# Substitutions in a minibinder for S-adenosylmethionine decarboxylase

The target is S-adenosylmethionine decarboxylase from Flavobacteriaceae.

Target sequence: MEKKLNYTEVQPQMFHYETWVDTANENILKDLLEKIIISSGFTVVSFSEHYFPVKGYTCIWLLAESHVALHTFPEKETSFVQVSSCNSEKLELFKQAPFLNTL

Starting minibinder: SEKKARKKLKKQFKLLEKLAKKDLERARAYFEYFELLYEFFKMMGASKDFLKMFKRIIKESRRILKEAEKAQ

Folding the sequences together gives this model.
Amino acid sequence: MEKKLNYTEVQPQMFHYETWVDTANENILKDLLEKIIISSGFTVVSFSEHYFPVKGYTCIWLLAESHVALHTFPEKETSFVQVSSCNSEKLELFKQAPFLNTL
Amino acid sequence: SEKKARKKLKKQFKLLEKLAKKDLERARAYFEYFELLYEFFKMMGASKDFLKMFKRIIKESRRILKEAEKAQ
């Protein structure tokens, strides 16, 4: 039986979300992101982080079915948040966080 | 706008109410998130009226979680 992407058959699909946040404060963003990750129903598998000399902070949460990345840009007072997940329901809950869309 | 943020926050509060009955761990995570989110909006210079509304949501969320924990 041939699988078809446009029918009711289950198809692996990745959903993506990315946005800018108007702060480079990595401590508050890391904590906010971790809490919304858990409250959205994601399971954290591991966490990695790195402080670049002079410039910025980067971290990534590896999730059971997803990942979340944070990159700060202190000179611009902004940060970039990226999520990829195969679970659209959890991603939609994540996207409802007011700090990710304050406008 | 604060109007959009208020609307999203009220939606998230309703989710906390639902989760408190079904998944207490996620409801607790929502409450901790609300506390951090308040500090975020305060740091970003949100209006006094917005912050007052937010404090009321946090207070009600705490009450809901306390009641859900007693029912466990």
């Amino acid at each position: 039986m041939e699988k078809k992407l446009n029918y009711t058959e289950v198809q692996p699909q990745m959903f993506h979300y990315e946005t800018w946040v108007d702060t480079a404060n990595e401590n508050i963003l890391k904590d906010l992101l971790e809490k919304i990750i858990i409250s959205s129903g994601f399971t954290v598998v591991s966490f990695s982080e790195h402080y670049f000399p002079v410039k910025g902070y980067t971290c990534i949460w590896l999730l059971a079915e997803s990942h979340v990345a944070l990159h700060t840009f202190p000179e611009k007072e902004t940060s970039f948040v990226q999520v990829s997940s195969c679970n659209s329901e959890k991603l939609e809950l994540f996207k409802q966080a007011p700090f990710l869309n304050t406008l | 706008s604060e109007k959009k943020a208020r609307k999203k926050l009220k939606k998230q509060f309703k989710l906390l109410e639902k989760l408190a009955k079904k998944d207490l761990e996620r409801a607790r995570a929502y409450f901790e998130y609300f506390e951090l989110l308040y500090e975020f909006f305060k740091m970003m210079g949100a209006s006094k009226d917005f912050l007052k509304m937010f404090k009321r949501i946090i207070k009600e969320s705490r009450r809901i979680l306390k009641e859900a924990e007693k029912a466990q």

All structures and binding outcomes here are computed predictions, with no laboratory measurements behind them.

## L37K+E39G

The starting design has no reliable pose, so its second-helix residues L37 and E39 have no known target partners. What does L37K+E39G do?

Predicted affinity decreases, and the pose remains uncertain. Contacts cannot explain this, though glycine may weaken the helix. The starting design remains the current lead.

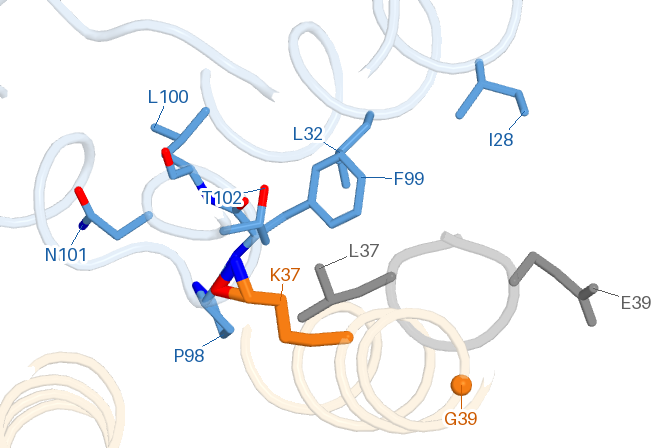
L37K+E39G near target I28, L32 and P98 through T102, with old side chains gray, new ones orange and target residues blue. Each close-up shows one of several predicted models, with close polar atoms joined by dashes; the text goes by what most predictions agree on, which may be fewer bonds.

## S1N+F34L

Binder S1, at the N-terminus, and F34, in the second helix, also lack defined contacts. How does S1N+F34L compare?

Predicted affinity stays about the same. The variant still has no dependable placement on the target, and neither substitution is kept.

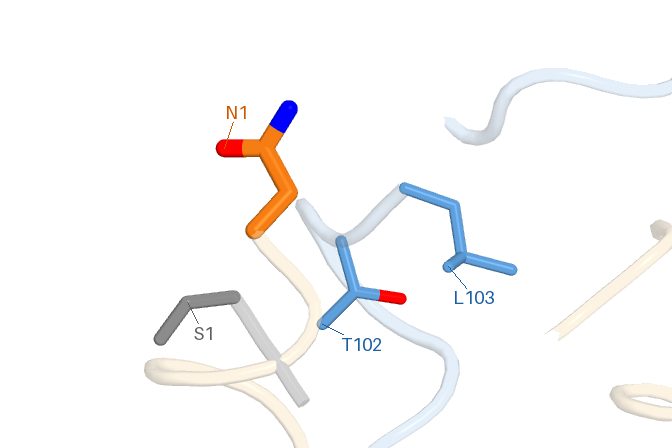
S1N with target T102 and L103.

## L24P+Y30F

Binder L24 and Y30 lie in the second helix, with no established partners. What follows from L24P+Y30F?

There is little change in predicted affinity. F30 rests against target S39, while P24 makes no consistent contact. The current lead is unchanged.

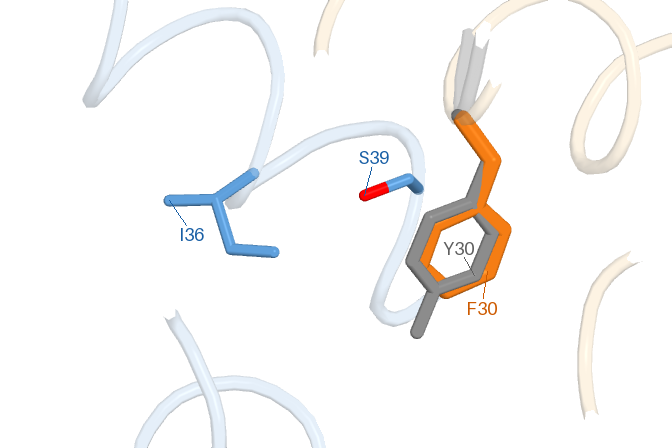
Y30F with target I36 and S39.

## L9S+F40W

Neither L9 in the binder's first helix nor F40 in its second has assignable contacts. How does L9S+F40W fare?

Predicted affinity decreases. No reliable pose emerges to show whether the small polar serine or the bulky tryptophan is responsible, and both are dropped.

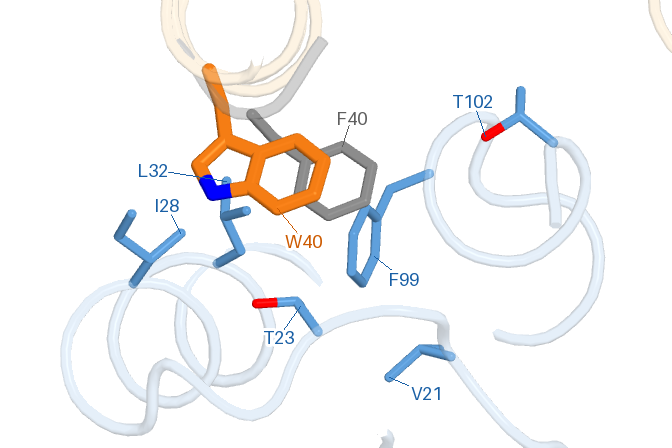
F40W with target V21, T23, I28, L32, F99 and T102.

## F41L+F54L

Binder F41 and F54, in the second and third helices, have no defined partners. What happens when both rings become leucine in F41L+F54L?

Predicted affinity increases sharply, and this variant becomes the current lead. It has a defined pose in which L41 touches target L103, while L54 has no lasting target contact. Altered packing within the binder may help present the second helix, but this pair alone cannot show which substitution matters.

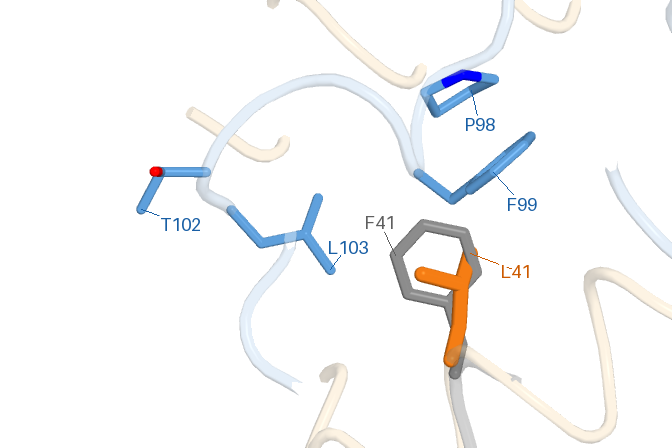
F41L with target P98, F99, T102 and L103.

## F40M

In the current lead, binder F40 lies against target T23, I28, L32 and F99. What is the effect of F40M?

Predicted affinity decreases. Methionine reaches I28, L32 and F99 but loses T23. A flexible chain probably fills this largely hydrophobic patch less well than a broad ring, so F40 stays.

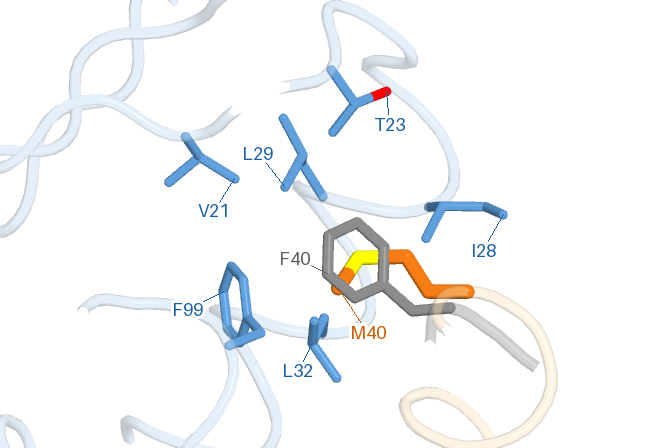
F40M with target V21, T23, I28, L29, L32 and F99.

## A5F+E39M

Binder A5, in the first helix, touches target P98, whereas E39 has no consistent partner. What does A5F+E39M bring?

A large decrease in predicted affinity follows, and the pose becomes uncertain. Phenylalanine may crowd P98, although the methionine could also contribute. Neither is retained.

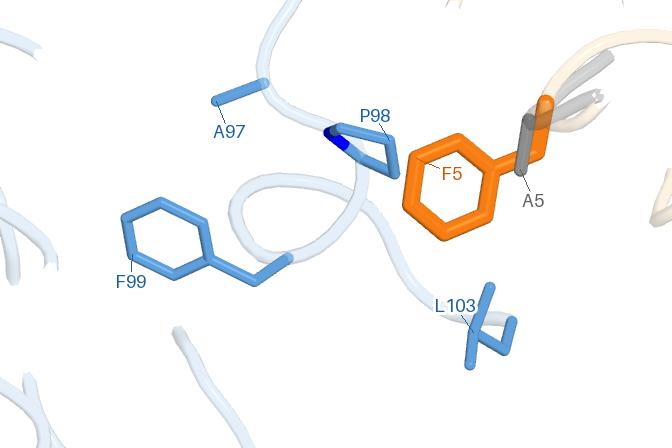
A5F laid onto the earlier design's pose, with target A97, P98, F99 and L103.

## E32A

Binder E32, in the second helix, lies alongside target K35 and forms a salt bridge with it. How does E32A compare?

Predicted affinity decreases. Alanine still touches K35 but cannot pair with its positive charge, which is the likely cost. Binder L41 also loses its contact with target L103. The current lead keeps E32.

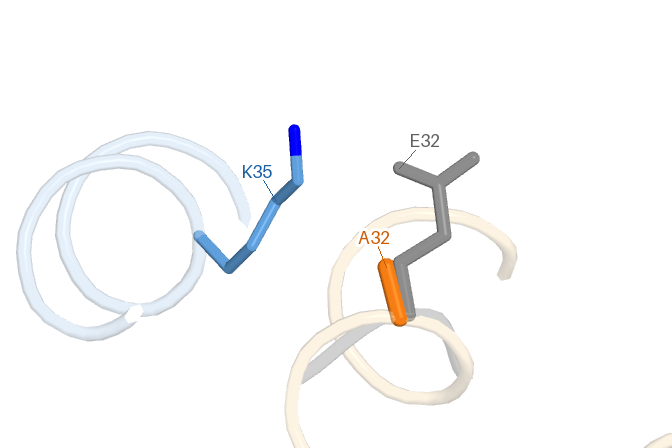
E32A with target K35.

## E32W

E32W puts a large aromatic side chain in place of that same partner of target K35. What is the result?

Predicted affinity decreases steeply. Tryptophan lies against K35 without a salt bridge, suggesting that bulk cannot stand in for the charge. The variant is set aside.

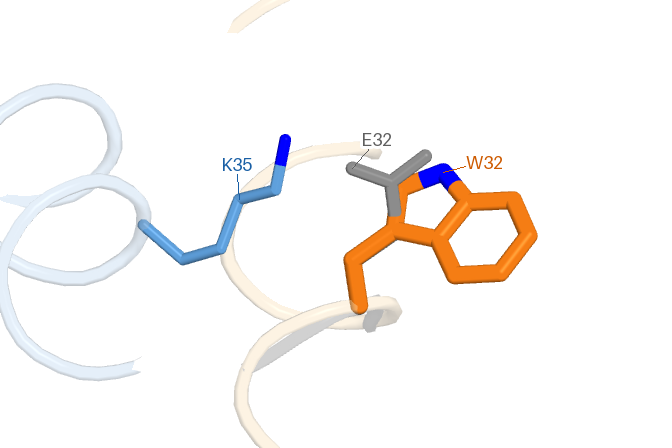
E32W with target K35.

## Y30F+L37N

Binder Y30 touches target S39, and binder L37 sits against target P98 and F99. How does Y30F+L37N fare?

The variant shows a large decrease in predicted affinity and is dropped. F30 preserves the S39 contact, but N37 only grazes target L32, P98 and F99. A polar amide on this nonpolar surface is the likelier cause, though neither substitution is tested alone.

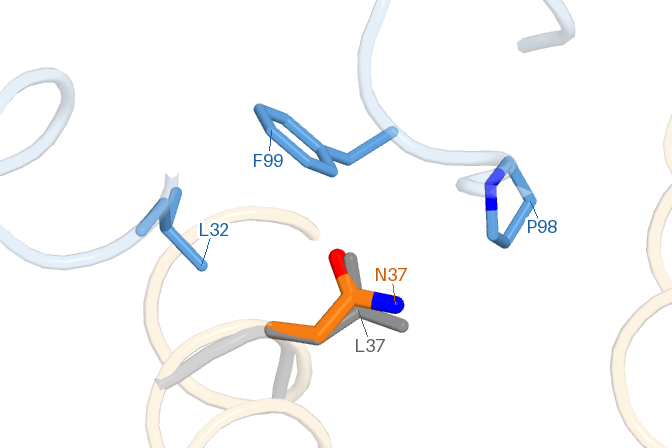
L37N with target L32, P98 and F99.

## A5N+A29V

Binder A5 meets target P98, and A29, in the second helix, meets target I38 and S39. What happens with A5N+A29V?

Predicted affinity decreases greatly, and no reliable pose remains. Both replacements are larger than alanine and less favorable in a helix, so either could disturb a close fit. Both alanines stay.

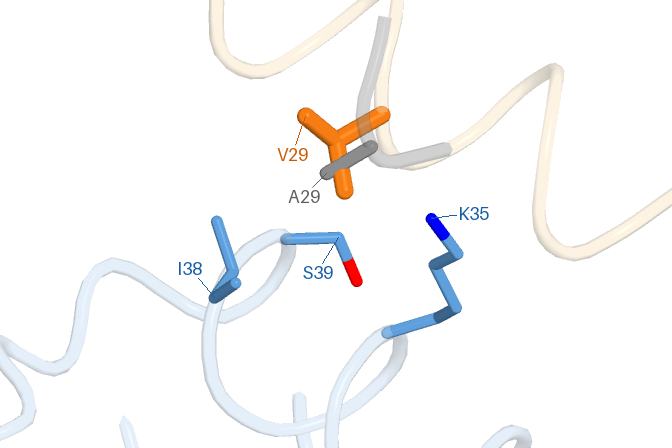
A29V with target K35, I38 and S39.

## A29M

A29M lengthens the binder side chain facing target I38 and S39. What does this do?

Predicted affinity decreases markedly, so A29 is retained. Methionine keeps both contacts and adds target K35. Elsewhere, binder K8 gains a hydrogen bond to target N101, and binder L36 reaches target K35. These added contacts do not explain the loss. One possibility, consistent with the valine variant, is that only a small residue lets the helices sit comfortably together.

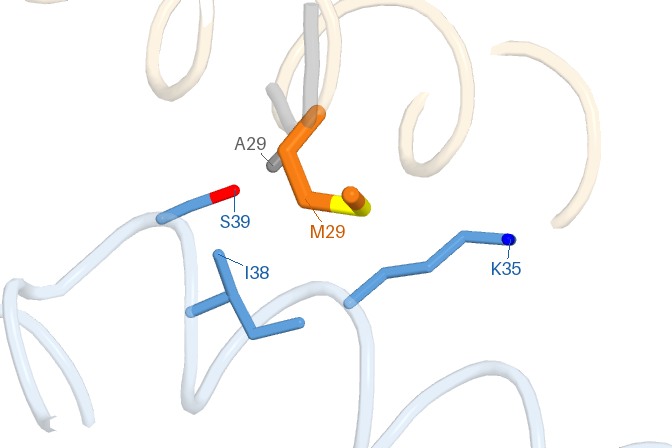
A29M with target K35, I38 and S39.

## R26F+L36R

Binder R26 hydrogen-bonds to the backbone of target S39 and touches G41, while binder L36 rests on target D31 and L32. What comes of R26F+L36R?

The decrease in predicted affinity is large, and the pose is no longer dependable. Phenylalanine cannot supply the side-chain hydrogen bond, and arginine brings charge beside target L32. Either could matter, and neither is carried forward.

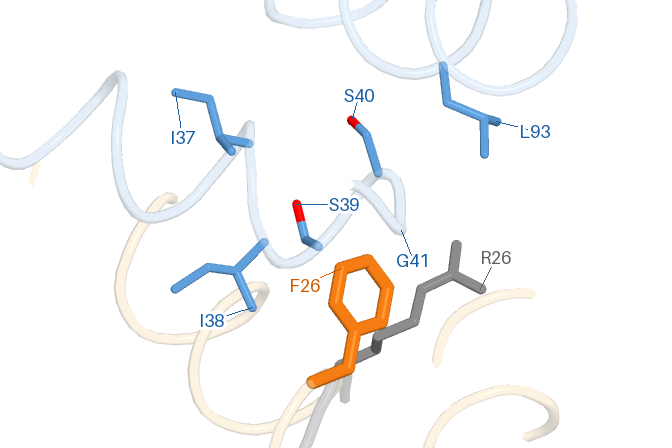
R26F laid onto the earlier design's pose, with target I37 through G41 and L93.

## L36W

L36W enlarges the binder residue that lies against target D31 and L32. How does the design respond?

Predicted affinity decreases sharply, with no trustworthy pose. Tryptophan, like arginine, may be too large for a place that leucine fits. L36 stays.

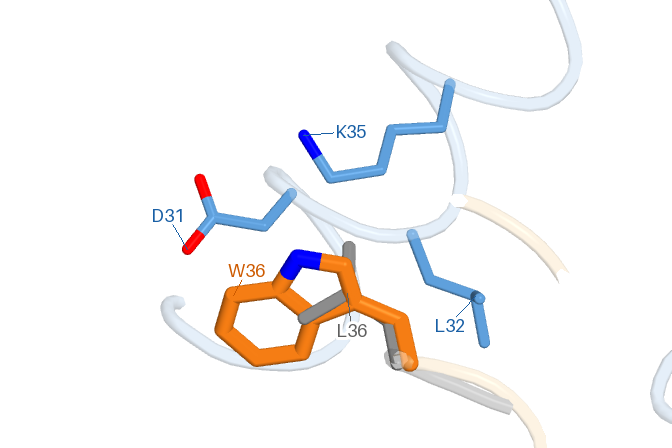
L36W with target D31, L32 and K35.

## E32S+E39H

Binder E32 pairs with target K35, while binder E39 has no regular target contact. What is the outcome of E32S+E39H?

Predicted affinity decreases greatly, and the current lead stands. S32 touches K35 without a salt bridge, and H39 finds no stable partner. The missing charge pair fits the earlier results at position 32, but histidine may add to the loss.

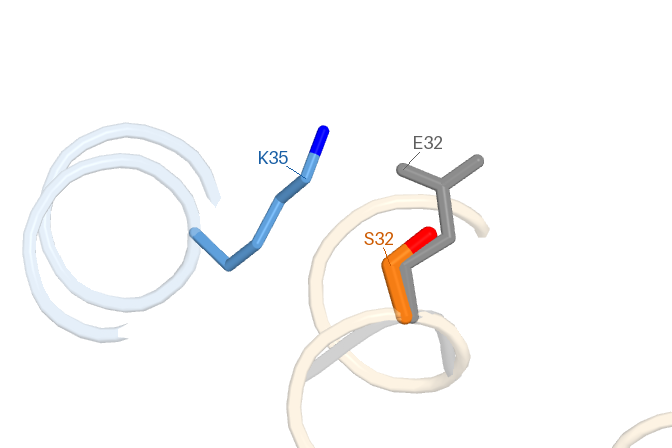
E32S with target K35.

## A5L+E32Y

Binder A5 contacts target P98, and binder E32 forms the salt bridge to target K35. How does A5L+E32Y compare?

Here predicted affinity decreases steeply and the pose becomes uncertain, so the variant is discarded. Leucine may crowd P98, and tyrosine lacks the negative charge, but their effects cannot be separated.

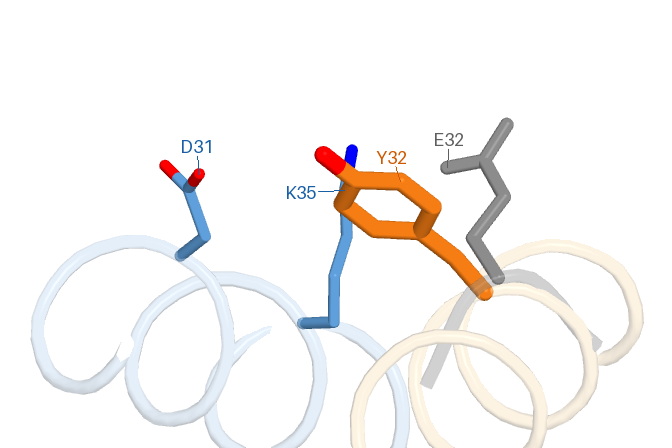
E32Y laid onto the earlier design's pose, with target D31 and K35.

## Y33R+F40Y

Binder Y33, in the second helix, spans target L32, I36, A97, P98 and F99. Binder F40 covers target T23, I28, L32 and F99. What does Y33R+F40Y do?

It produces a large decrease in predicted affinity and is not kept. R33 retains target I36 and A97, touches K35 and hydrogen-bonds to S39, but gives up L32, P98 and F99. Y40 also loses target L32. The new polar contact apparently cannot offset the lost hydrophobic packing, to which both substitutions contribute.

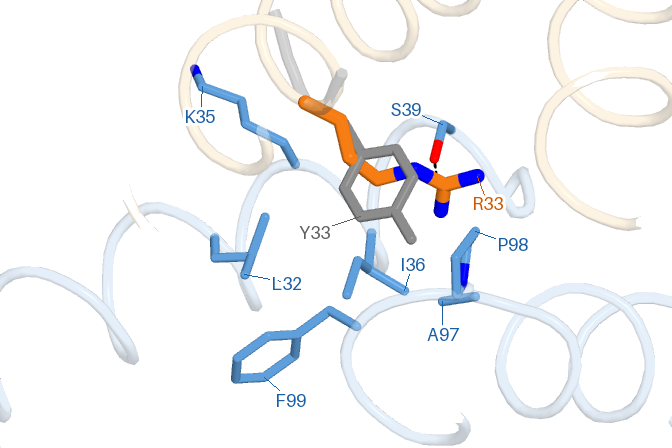
Y33R with target L32, K35, I36, S39, A97, P98 and F99.

## Y33V

Y33V puts a small hydrophobic residue in place of the ring that contacts target L32, I36 and A97 through F99. What follows?

Predicted affinity decreases greatly, and the binder has no reliable placement. Valine is probably too short to span this patch, while arginine has length but lacks a broad aromatic face. Y33 is retained.

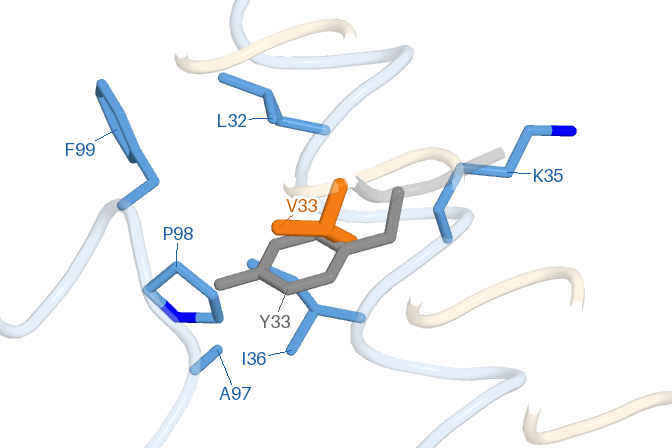
Y33V with target L32, K35, I36, A97, P98 and F99.

## L41F

Binder L41 touches target L103. What happens when L41F restores the starting residue while L54 stays in place?

Predicted affinity increases, and this variant becomes the current lead. F41 now rests on target P98. Binder K8 also gains target P98, binder L37 gains target L32, and target T23 is contacted by binder M43 instead of F40. Aromatic rings often pack well against proline, which may explain the improved fit.

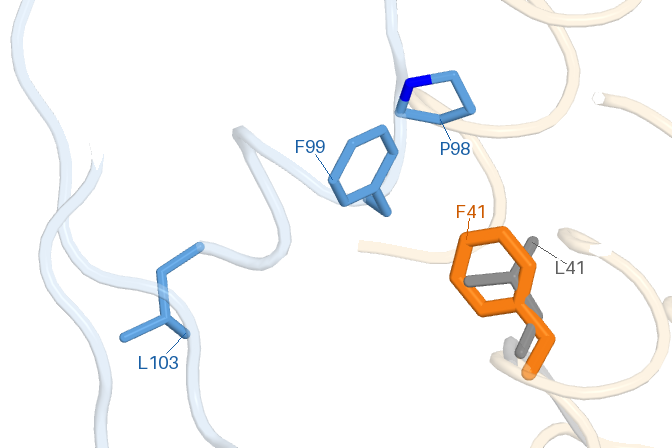
L41F with target P98, F99 and L103.

## The resulting design

The L41F variant is the best design overall: SEKKARKKLKKQFKLLEKLAKKDLERARAYFEYFELLYEFFKMMGASKDFLKMLKRIIKESRRILKEAEKAQ

Its modelled interface is confident, and its predicted affinity is far higher than at the start. Because position 41 has reverted, it differs from the starting design only by F54L. That isolates F54L as the source of the net gain. L54 has no steady target contact, so the effect is presumably indirect, perhaps through the packing of the binder's own helices.

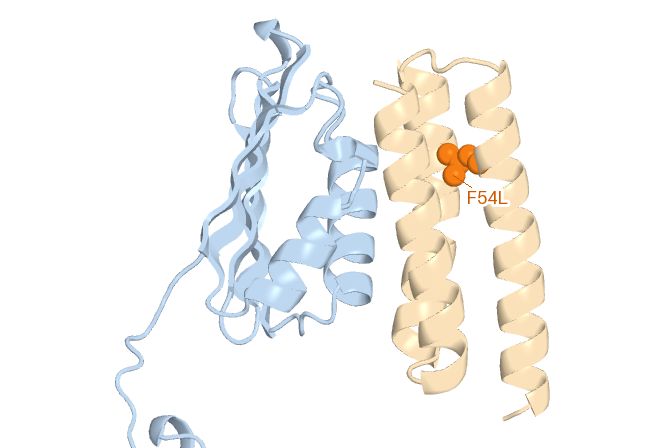
The whole final complex, with the target pale blue, the binder pale orange and the side chain that differs from the start as orange spheres.

## What this target wants from a binder

The predictions favor a helix that lays hydrophobic side chains across target I28, L32, I36, P98 and F99. Binder Y33 and F40 provide broad rings, L37 sits between them, and F41 covers target P98. Binder L36 supplies a moderate-sized side chain against target D31, L32 and K35, and a small A29 suits the approach to target I38 and S39.

Among polar contacts, the best supported is the acidic binder E32 paired with target K35. Binder R26 hydrogen-bonds to the backbone of target S39, though its value is not tested alone. Binder M43 and M44 extend the modelled interface toward the target loop around D22 and T23, and binder K8 and L9 add packing on target P98. Away from the interface, leucine is favored over phenylalanine at binder position 54.

The predictions argue against removing the charge at binder position 32, enlarging 29 or 36, and replacing the rings at 33 or 40 with smaller or flexible chains. With less certainty, since the evidence comes from paired substitutions, they also disfavor polar residues at 37 and larger residues at 5.